The target is RNA 2',3'-cyclic phosphodiesterase from Gammaproteobacteria.

Target sequence: MLRLFVGIELPESVRQALSLVREEHPAARWHGPEQLHLTLNFIGSVAPQVAEQMARALEAAPGPAFALQVEGVGYFGSPEQPRIFWAGVAESSPLRVLQRNLETRLLPLGLMPDERPYAPHITLARVRQGIPLQAWLQRYAQLSLPAFPVEHICLYVSRGGAQSVHYEVLQRFALV

Starting minibinder sequence: MSLYGEPEVYEEDGVYRFRVSIWEDDGSEEPFFSFDAGAPTVGPPPSKDPDAAQERAERWAERELI

Co-folded model of the target and the binder:
């Protein structure tokens, strides 16, 4: 079984810039720069033959290239029990169309769509109660990075192990 | 450090809900955090089928690691 998702890999300059918001704390587990990504579609655990079918379905370009801009920060969870710190992106119609096109293409192959509206974000850290949430949010509320071109998407495999979760690119697919 | 997700399905008022816990693989006696994924703002609606609830819980636990 392979644990898959489709996402956008970030250029080195963006990964380096996002790593600067990292603040070591016992209640936080920060992503390293190589773990940073923007998820388009979570697929979950599939057999290798299903993974191959999905990869083939992604070979035809799912949409045009577009520019994406990292903007702002936020969190998931509640103020009393935060779970995730994230960086946001500026509103992008091309991003939302891309996510929907991929979803439509993968549904016949067994994708189970998320029941919630798509909320584009870049996970920076997993956090727990005790993190200084409001201070972090206030410090980075004005985060804004230069826009970058999105010219391909990635099929990722997520591997958990004794040392850390990591994400490997199985295949890259060009946008037009 | 290794993180892993653990789903827990429970029954309340004739429906099945679930909780996801994220653990550190270091012998800790409590999870790094937990949340109830069946809440209206976080997860899918409750299920009357315990097997469907288990499958959803497992997907949610995997997704939390992405």
């Amino acid at each position: 079984m392979l644990r898959l998702f489709v996402g956008i890999e970030l250029p080195e300059s963006v990964r380096q810039a996002l790593s600067l918001v990292r603040e070591e704390h016992p209640a936080a587990r920060w992503h390293g720069p190589e773990q940073l990504h923007l998820t388009l579609n979570f697929i979950g655990s599939v057999a290798p033959q299903v993974a191959e079918q999905m990869a083939r379905a992604l070979e035809a370009a799912p949409g045009p290239a577009f520019a994406l801009q990292v903007e702002g920060v936020g969190y998931f969870g509640s103020p009393e029990q935060p779970r995730i710190f994230w960086a946001g992106v500026a509103e992008s119609s091309p991003l939302r169309v891309l996510q929907r096109n991929l979803e439509t293409r993968l549904l016949p192959l067994g994708l189970m769509p998320d029941e919630r509206p798509y909320a584009p974000h870049i996970t920076l850290a997993r956090v727990r109660q005790g993190i200084p949430l409001q201070a972090w949010l206030q410090r980075y509320a004005q985060l804004s990075l230069p826009a970058f071109p999105v010219e391909h998407i990635c099929l990722y495999v997520s591997r958990g192990g004794a040392q850390s979760v990591h994400y490997e690119v199985l295949q890259r697919f060009a946008l037009v | 450090m290794s993180l892993y997700g653990e789903p827990e399905v429970y029954e309340e008022d004739g429906v099945y809900r679930f909780r996801v816990s994220i653990w550190e693989d270091d012998g800790s006696e409590e999870p790094f955090f937990s949340f109830d994924a069946g809440a209206p703002t976080v997860g899918p609606p409750p299920s009357k089928d315990p097997d469907a609830a288990q499958e959803r819980a497992e997907r949610w636990a995997e997704r939390e690691l992405i």

All structures and mutation effects described here were computed predictions, not measurements.

## Variant 1: F33Y

Binder Phe33, on the third strand, rested against target Arg83. Following F33Y, the complex showed greatly improved predicted binding, and the mutation was kept. Tyr33 still touched Arg83 and also reached target Arg126, while binder Arg63 added packing against target Asp114. The hydroxyl probably suited this polar, arginine-rich patch, extending the ring without widening it.

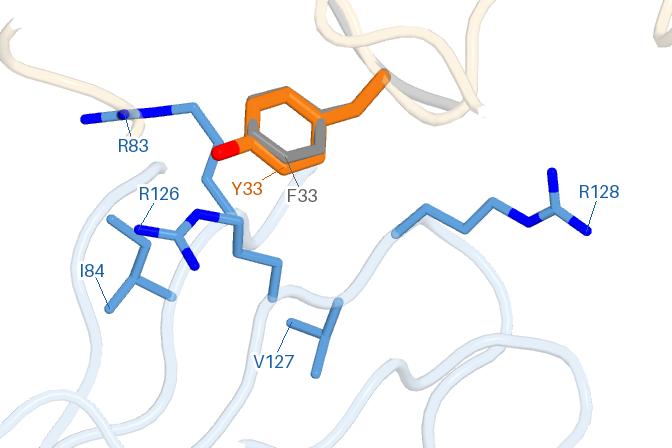
F33Y near target Arg83 and Arg126, with the old side chain gray, the new one orange and target residues blue. Throughout, dashed lines are the polar contacts of just the one model drawn; the discussion ignores those that don't recur across predictions.

## Variant 2: Y33F/F35A/R59L/R63P

Binder Tyr33 and Phe35 both touched target Arg83. On the binder's helix, Arg59 lay against target Phe42 and Met112, and Arg63 touched Phe42 and formed a salt bridge with target Asp114. Bearing these substitutions, the binder was predicted to bind far less strongly, and they were dropped. No reliable bound structure emerged. Proline may have distorted the helix, but the other mutations also removed interacting groups.

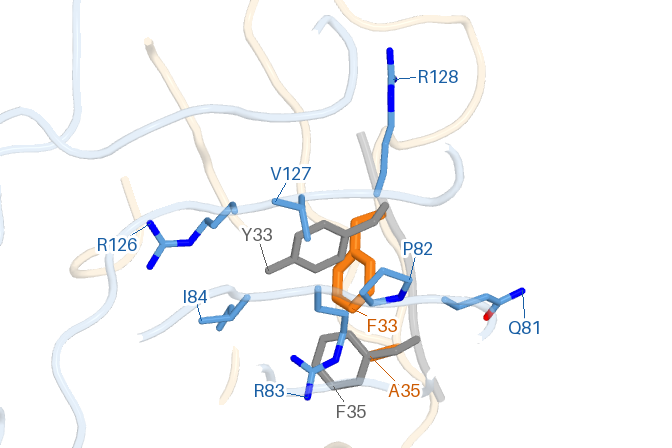
Y33F/F35A laid onto the earlier design's pose, near target Arg83 and Arg126.

## Variant 3: T41D/P44I

In a binder loop, Thr41 had no consistent partner and Pro44 touched target Glu115. The prediction for this pair was enhanced binding, and both were carried forward. Asp41 formed a salt bridge with target Arg83 and a hydrogen bond to the backbone of target Gly77, while Ile44 stayed against Glu115. The new charge pair seemed the likelier cause, although neither mutation was tried alone.

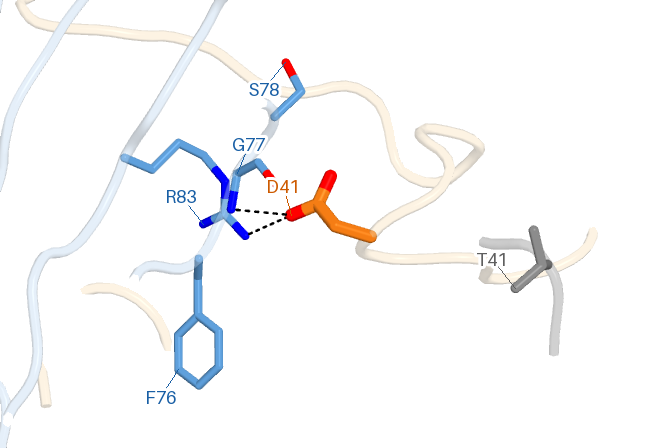
T41D near target Gly77 and Arg83, with the old binder laid onto the new pose.

## Variant 4: F32E/S34T

Binder Phe32 nestled between target segments Ala27–Arg29 and Arg126–Arg128, whereas binder Ser34 made no lasting contact. In terms of predicted binding, F32E/S34T was a large step backward from the best design so far. The binder could not be placed with confidence. Although the nearby arginines might seem to invite glutamate, this site probably needed a flat nonpolar surface; a cost from S34T could not be excluded.

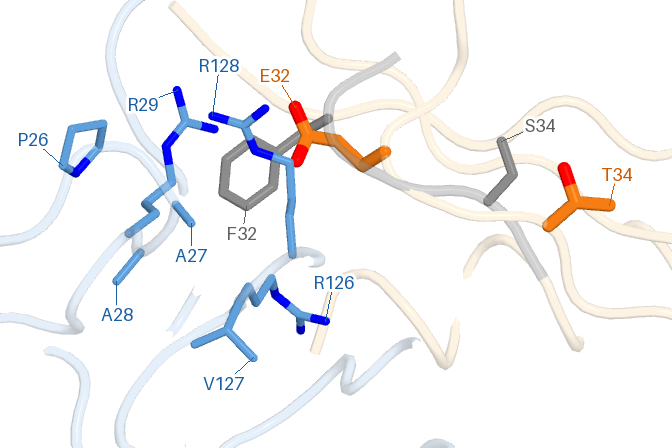
F32E/S34T near target Pro26–Arg29 and Arg126–Arg128.

## Variant 5: Y33W

Binder Tyr33 lay against target Arg83 and Arg126. The binder with Y33W was a far weaker predicted hit than the best design so far. Trp33 kept Arg83 but touched target Arg128 in place of Arg126. The broader ring probably could not sit where tyrosine did, suggesting that shape mattered as well as aromatic character.

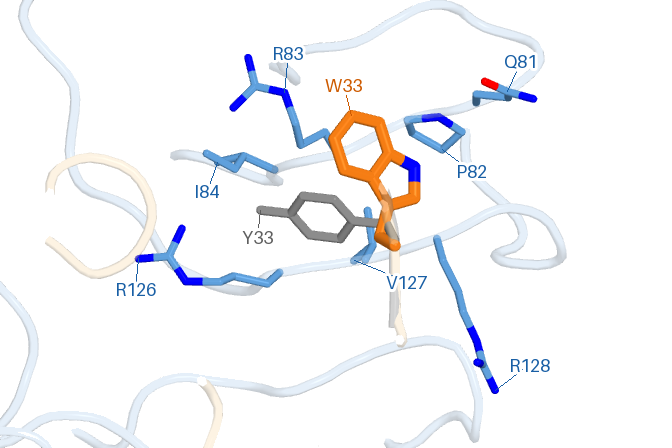
Y33W near target Arg83, Arg126 and Arg128.

## Variant 6: F32W/R56K/W60K/E64Y

Binder Phe32 occupied the site beside target Arg29, and binder Trp60 touched target Arg116. Binder Arg56 and Glu64 formed salt bridges with target Glu115 and Arg83, respectively. Following these mutations, the complex showed severely impaired predicted binding, and none was kept. Both salt bridges disappeared, and binder positions 32 and 33 lost their packing against target Arg126. A new bridge from Lys60 to target Asp114 apparently could not compensate.

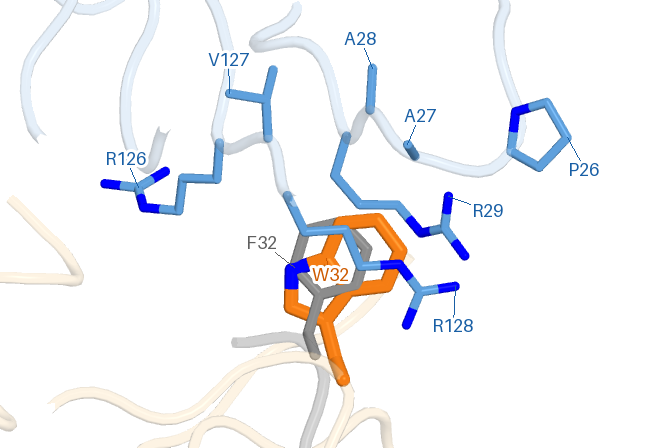
F32W near target Pro26–Arg29 and Arg126–Arg128.

## Variant 7: F32Y/R63W

Binder Phe32 held its site through packing alone, while binder Arg63 touched target Phe42 and paired with target Asp114. Bearing F32Y/R63W, the binder was expected to bind less strongly, so the pair was set aside. Tyr32 hydrogen-bonded to the backbones of target Ala27 and Arg126 but stopped packing against Ala27 and Ala28. Trp63 touched Phe42 and Asp114 without a salt bridge. Either loss might have outweighed the new hydrogen bonds.

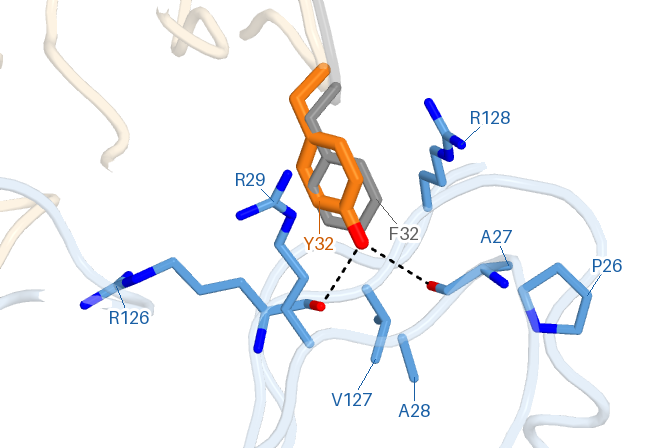
F32Y near target Ala27, Ala28 and Arg126.

## Variant 8: F32I/V42Y/E55N/E64K

Besides Phe32 in its site by target Arg29, this variant replaced binder Val42, whose backbone bonded to target Arg116, Glu55, which grazed target Met112, and Glu64, which paired with target Arg83. The prediction was sharply reduced binding, and the set was dropped. No dependable pose remained to inspect. Losing the ring at 32 and putting lysine beside Arg83 were both plausible causes.

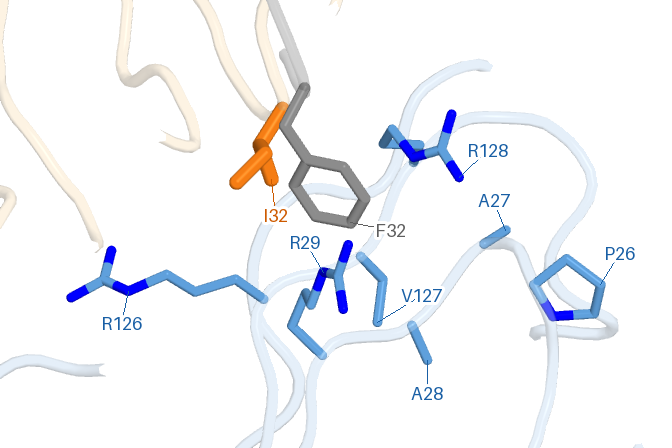
F32I near target Pro26–Arg29 and Arg126–Arg128.

## Variant 9: E55R

Glu55, on the binder's helix, only brushed target Met112. In terms of predicted binding, E55R was neither a gain nor a loss, and the best design so far stood. Arg55 found no stable partner, though binder Arg59 gained a hydrogen bond to the Met112 backbone. The position probably lay too near the interface's edge for its charge to matter much.

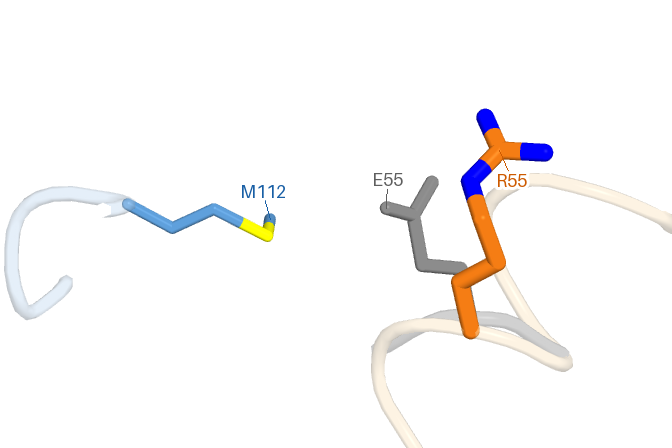
E55R near target Met112.

## Variant 10: A52L/E55R/W60E/E62Q

Along the binder's helix, Ala52 had no regular contact, Glu55 grazed target Met112, and Trp60 leaned on target Arg116. Binder Glu62 touched target Arg3 and Phe42 and hydrogen-bonded to target Ser45. The binder with these mutations was a stronger predicted hit and became the best design so far.

Glu60 formed a salt bridge with Arg116, despite sitting near the like-charged target Asp114. Arg55 settled against Met112, Leu52 just reached it, and Gln62 kept the same partners but lost a bond to the Ser45 backbone. Binder Ile44 shifted from target Glu115 to Arg116, and binder Arg56 lost its bridge to Glu115. The new charge pair may have helped, but only E55R had been tried alone, with no clear effect.

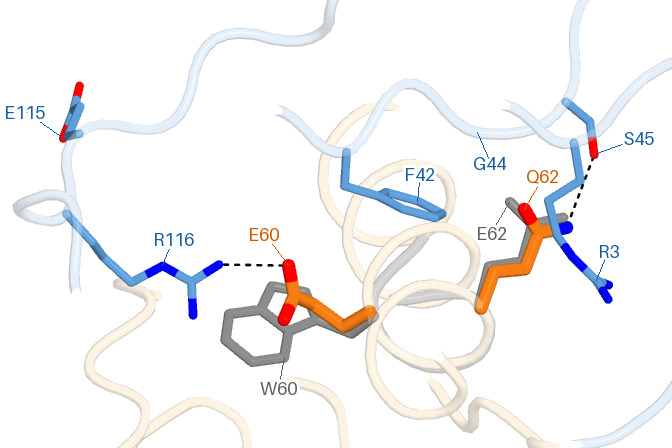
W60E/E62Q near target Arg3, Phe42, Ser45 and Arg116.

## Variant 11: M1N/F32W/D41H/I44W

Binder Met1 skimmed target Gln163 and Ser164, and binder Phe32 filled its usual site. In the binder's loop, Asp41 engaged target Gly77 and Arg83, and Ile44 touched target Arg116. Following these mutations, the modelled complex showed impaired binding, and they were not kept. His41 touched target Phe76 instead of its former partners, Trp44 added target Asp114, and Trp32 lost target Arg126 and Val127. As in variant 6, binder Tyr33 also lost Arg126, hinting that tryptophan at 32 disturbed its neighbor.

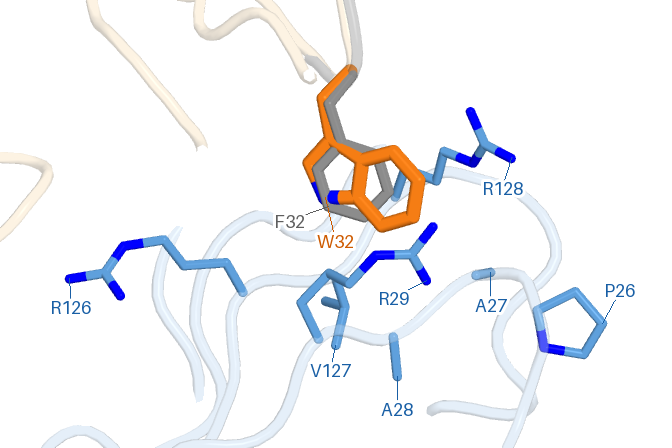
F32W near target Arg29, Arg126 and Val127.

## Variant 12: E24M/F32M/G43N/L65F

Binder Glu24 formed a salt bridge with target Arg29, which binder Phe32 also touched. Binder Gly43 grazed target Arg116, and the backbone of binder Leu65 bonded to target Arg126 and Tyr167. Bearing these substitutions, the binder was predicted to bind much less strongly, and the set was dropped. The salt bridge vanished, Met32 no longer packed against target Ala27–Arg29, and Phe65 kept only the Tyr167 bond. A loosened grip around Arg29 was a likely contributor.

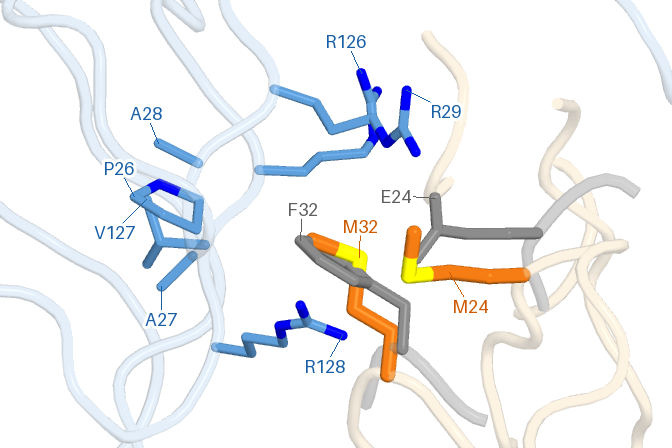
E24M/F32M near target Pro26–Arg29 and Arg126–Arg128.

## Variant 13: S2Y

Ser2, near the binder's N-terminus, lightly touched target Gly161, Gln163 and Ser164. The prediction for S2Y was essentially unchanged binding, and serine was retained. Tyr2 likewise only skimmed that target loop, which apparently offered no pocket for a ring.

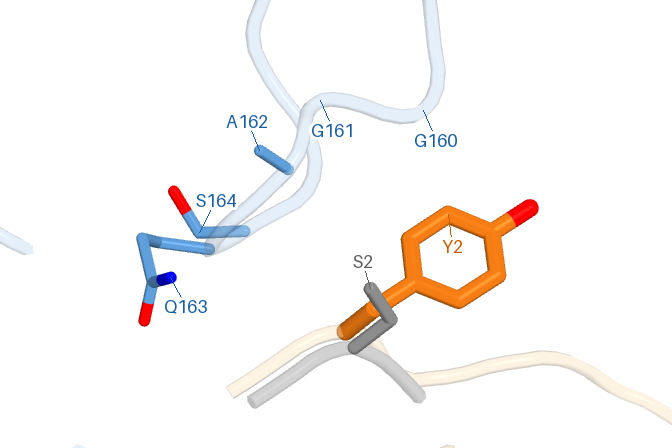
S2Y near target Gly160–Ser164.

## Variant 14: L65E

Binder Leu65 engaged target Arg126 and Tyr167 through its backbone. In terms of computed binding, L65E was level with the best design so far and was not adopted. Glu65 traded those bonds for a salt bridge with target Arg3. Binder Tyr33 and Glu64 gained polar contacts with Arg126, while binder Ile66 let go of target His37. The gains and losses may have cancelled.

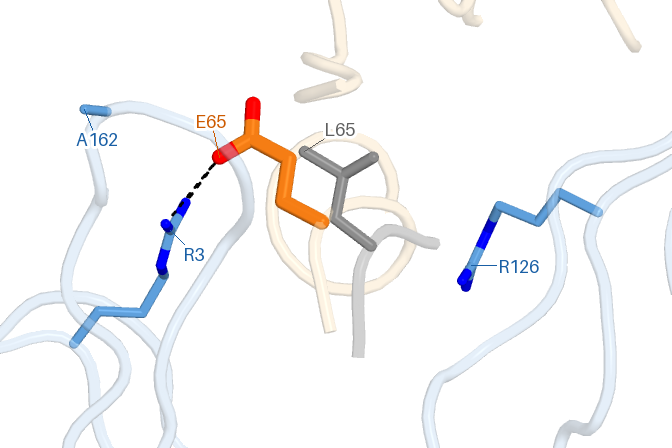
L65E near target Arg3 and Arg126.

## Variant 15: W23Y/G43N/Q62E/R63K

Binder Trp23 had no consistent target contact, and Gly43 grazed target Arg116. Binder Gln62 and Arg63 both lay against target Phe42, with Gln62 also reaching target Arg3 and Ser45. The binder with these mutations was a comparable predicted hit, leaving the best design so far in place. Glu62 regained the bond to the Ser45 backbone, and Lys63 paired with target Asp114. The contacts did not explain why these additions brought no benefit.

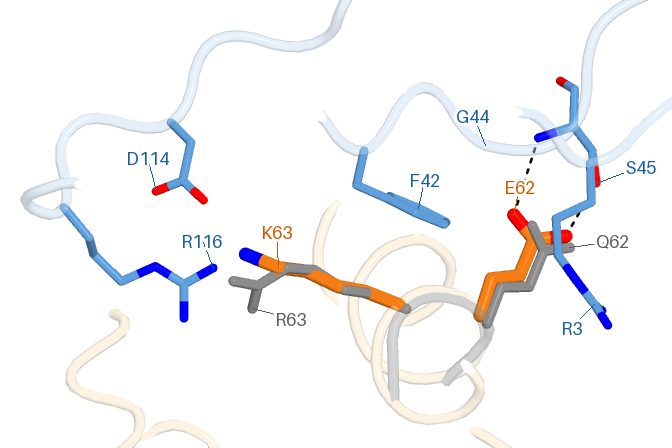
Q62E/R63K near target Phe42, Ser45 and Asp114.

## Variant 16: V42D/R63V/E64W/I66Y

Binder Val42 bonded through its backbone to target Arg116, Arg63 touched target Phe42, and Glu64 paired with target Arg83. The binder's terminal Ile66 was tucked among target Phe5, His37, Phe42 and Tyr167. Following these mutations, the complex showed greatly impaired predicted binding, and none was kept. The binder's placement was too uncertain to assign contacts. Crowding by the larger rings or loss of the Arg83 salt bridge could have been responsible.

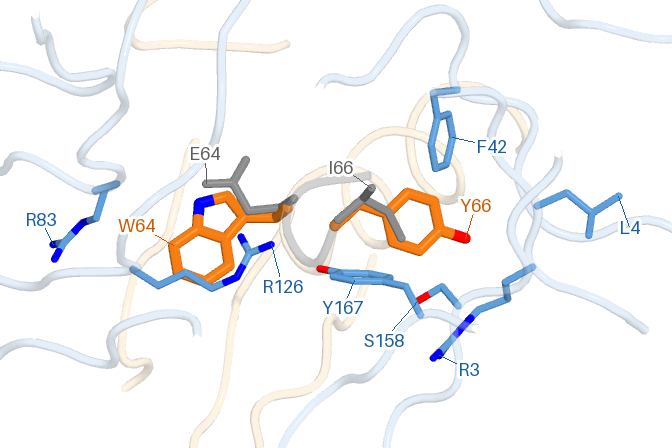
E64W/I66Y near target Phe42, Arg83, Arg126 and Tyr167.

## The resulting design

Variant 10 was the best overall, carrying F33Y/T41D/P44I/A52L/E55R/W60E/E62Q. It was predicted to bind far better than the starting design, with a confidently modelled interface.

Final sequence: MSLYGEPEVYEEDGVYRFRVSIWEDDGSEEPFYSFDAGAPDVGIPPSKDPDLAQRRAEREAQRELI

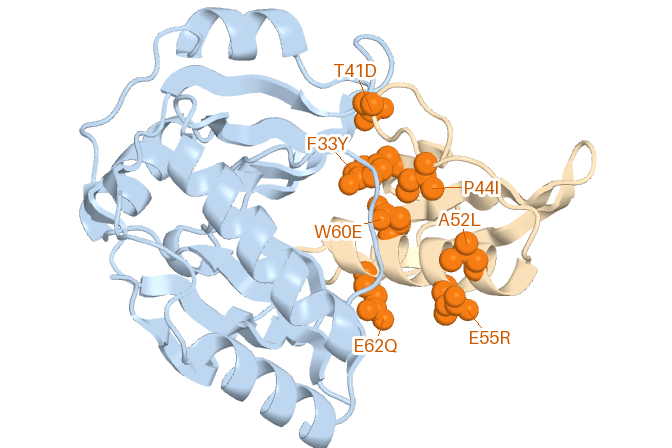
The whole final complex, with the target pale blue, the binder pale orange and side chains that differ from the start as orange spheres.

## What the predictions favored

The predictions favored closely fitted aromatic rings on the binder's third strand. The clearest evidence was at position 33, where tyrosine, lying against target Arg83 and Arg126, far outperformed both phenylalanine and tryptophan. Binder Phe32 spanned target Ala27–Arg29 and Arg126–Arg128. Every variant replacing it fared worse, though each carried other mutations too.

The favored design also met target arginines with acidic side chains: binder Glu24 paired with Arg29, Asp41 and Glu64 with Arg83, and Glu60 with Arg116. Long side chains on the binder's helix, including Arg55, Arg59 and Arg63, covered target Met112 and Phe42, and the aliphatic binder Ile66 sat among the target's aromatic rings. These roles rested mainly on modelled contacts and combined mutations.

The predictions argued against tryptophan at binder position 33 and, less directly, against replacing Phe32, removing the acids at 24, 41 or 64, enlarging Ile66 or putting proline in the helix. Binder positions 2, 55 and 65 each tolerated a very different side chain, but none of those mutations alone improved predicted binding.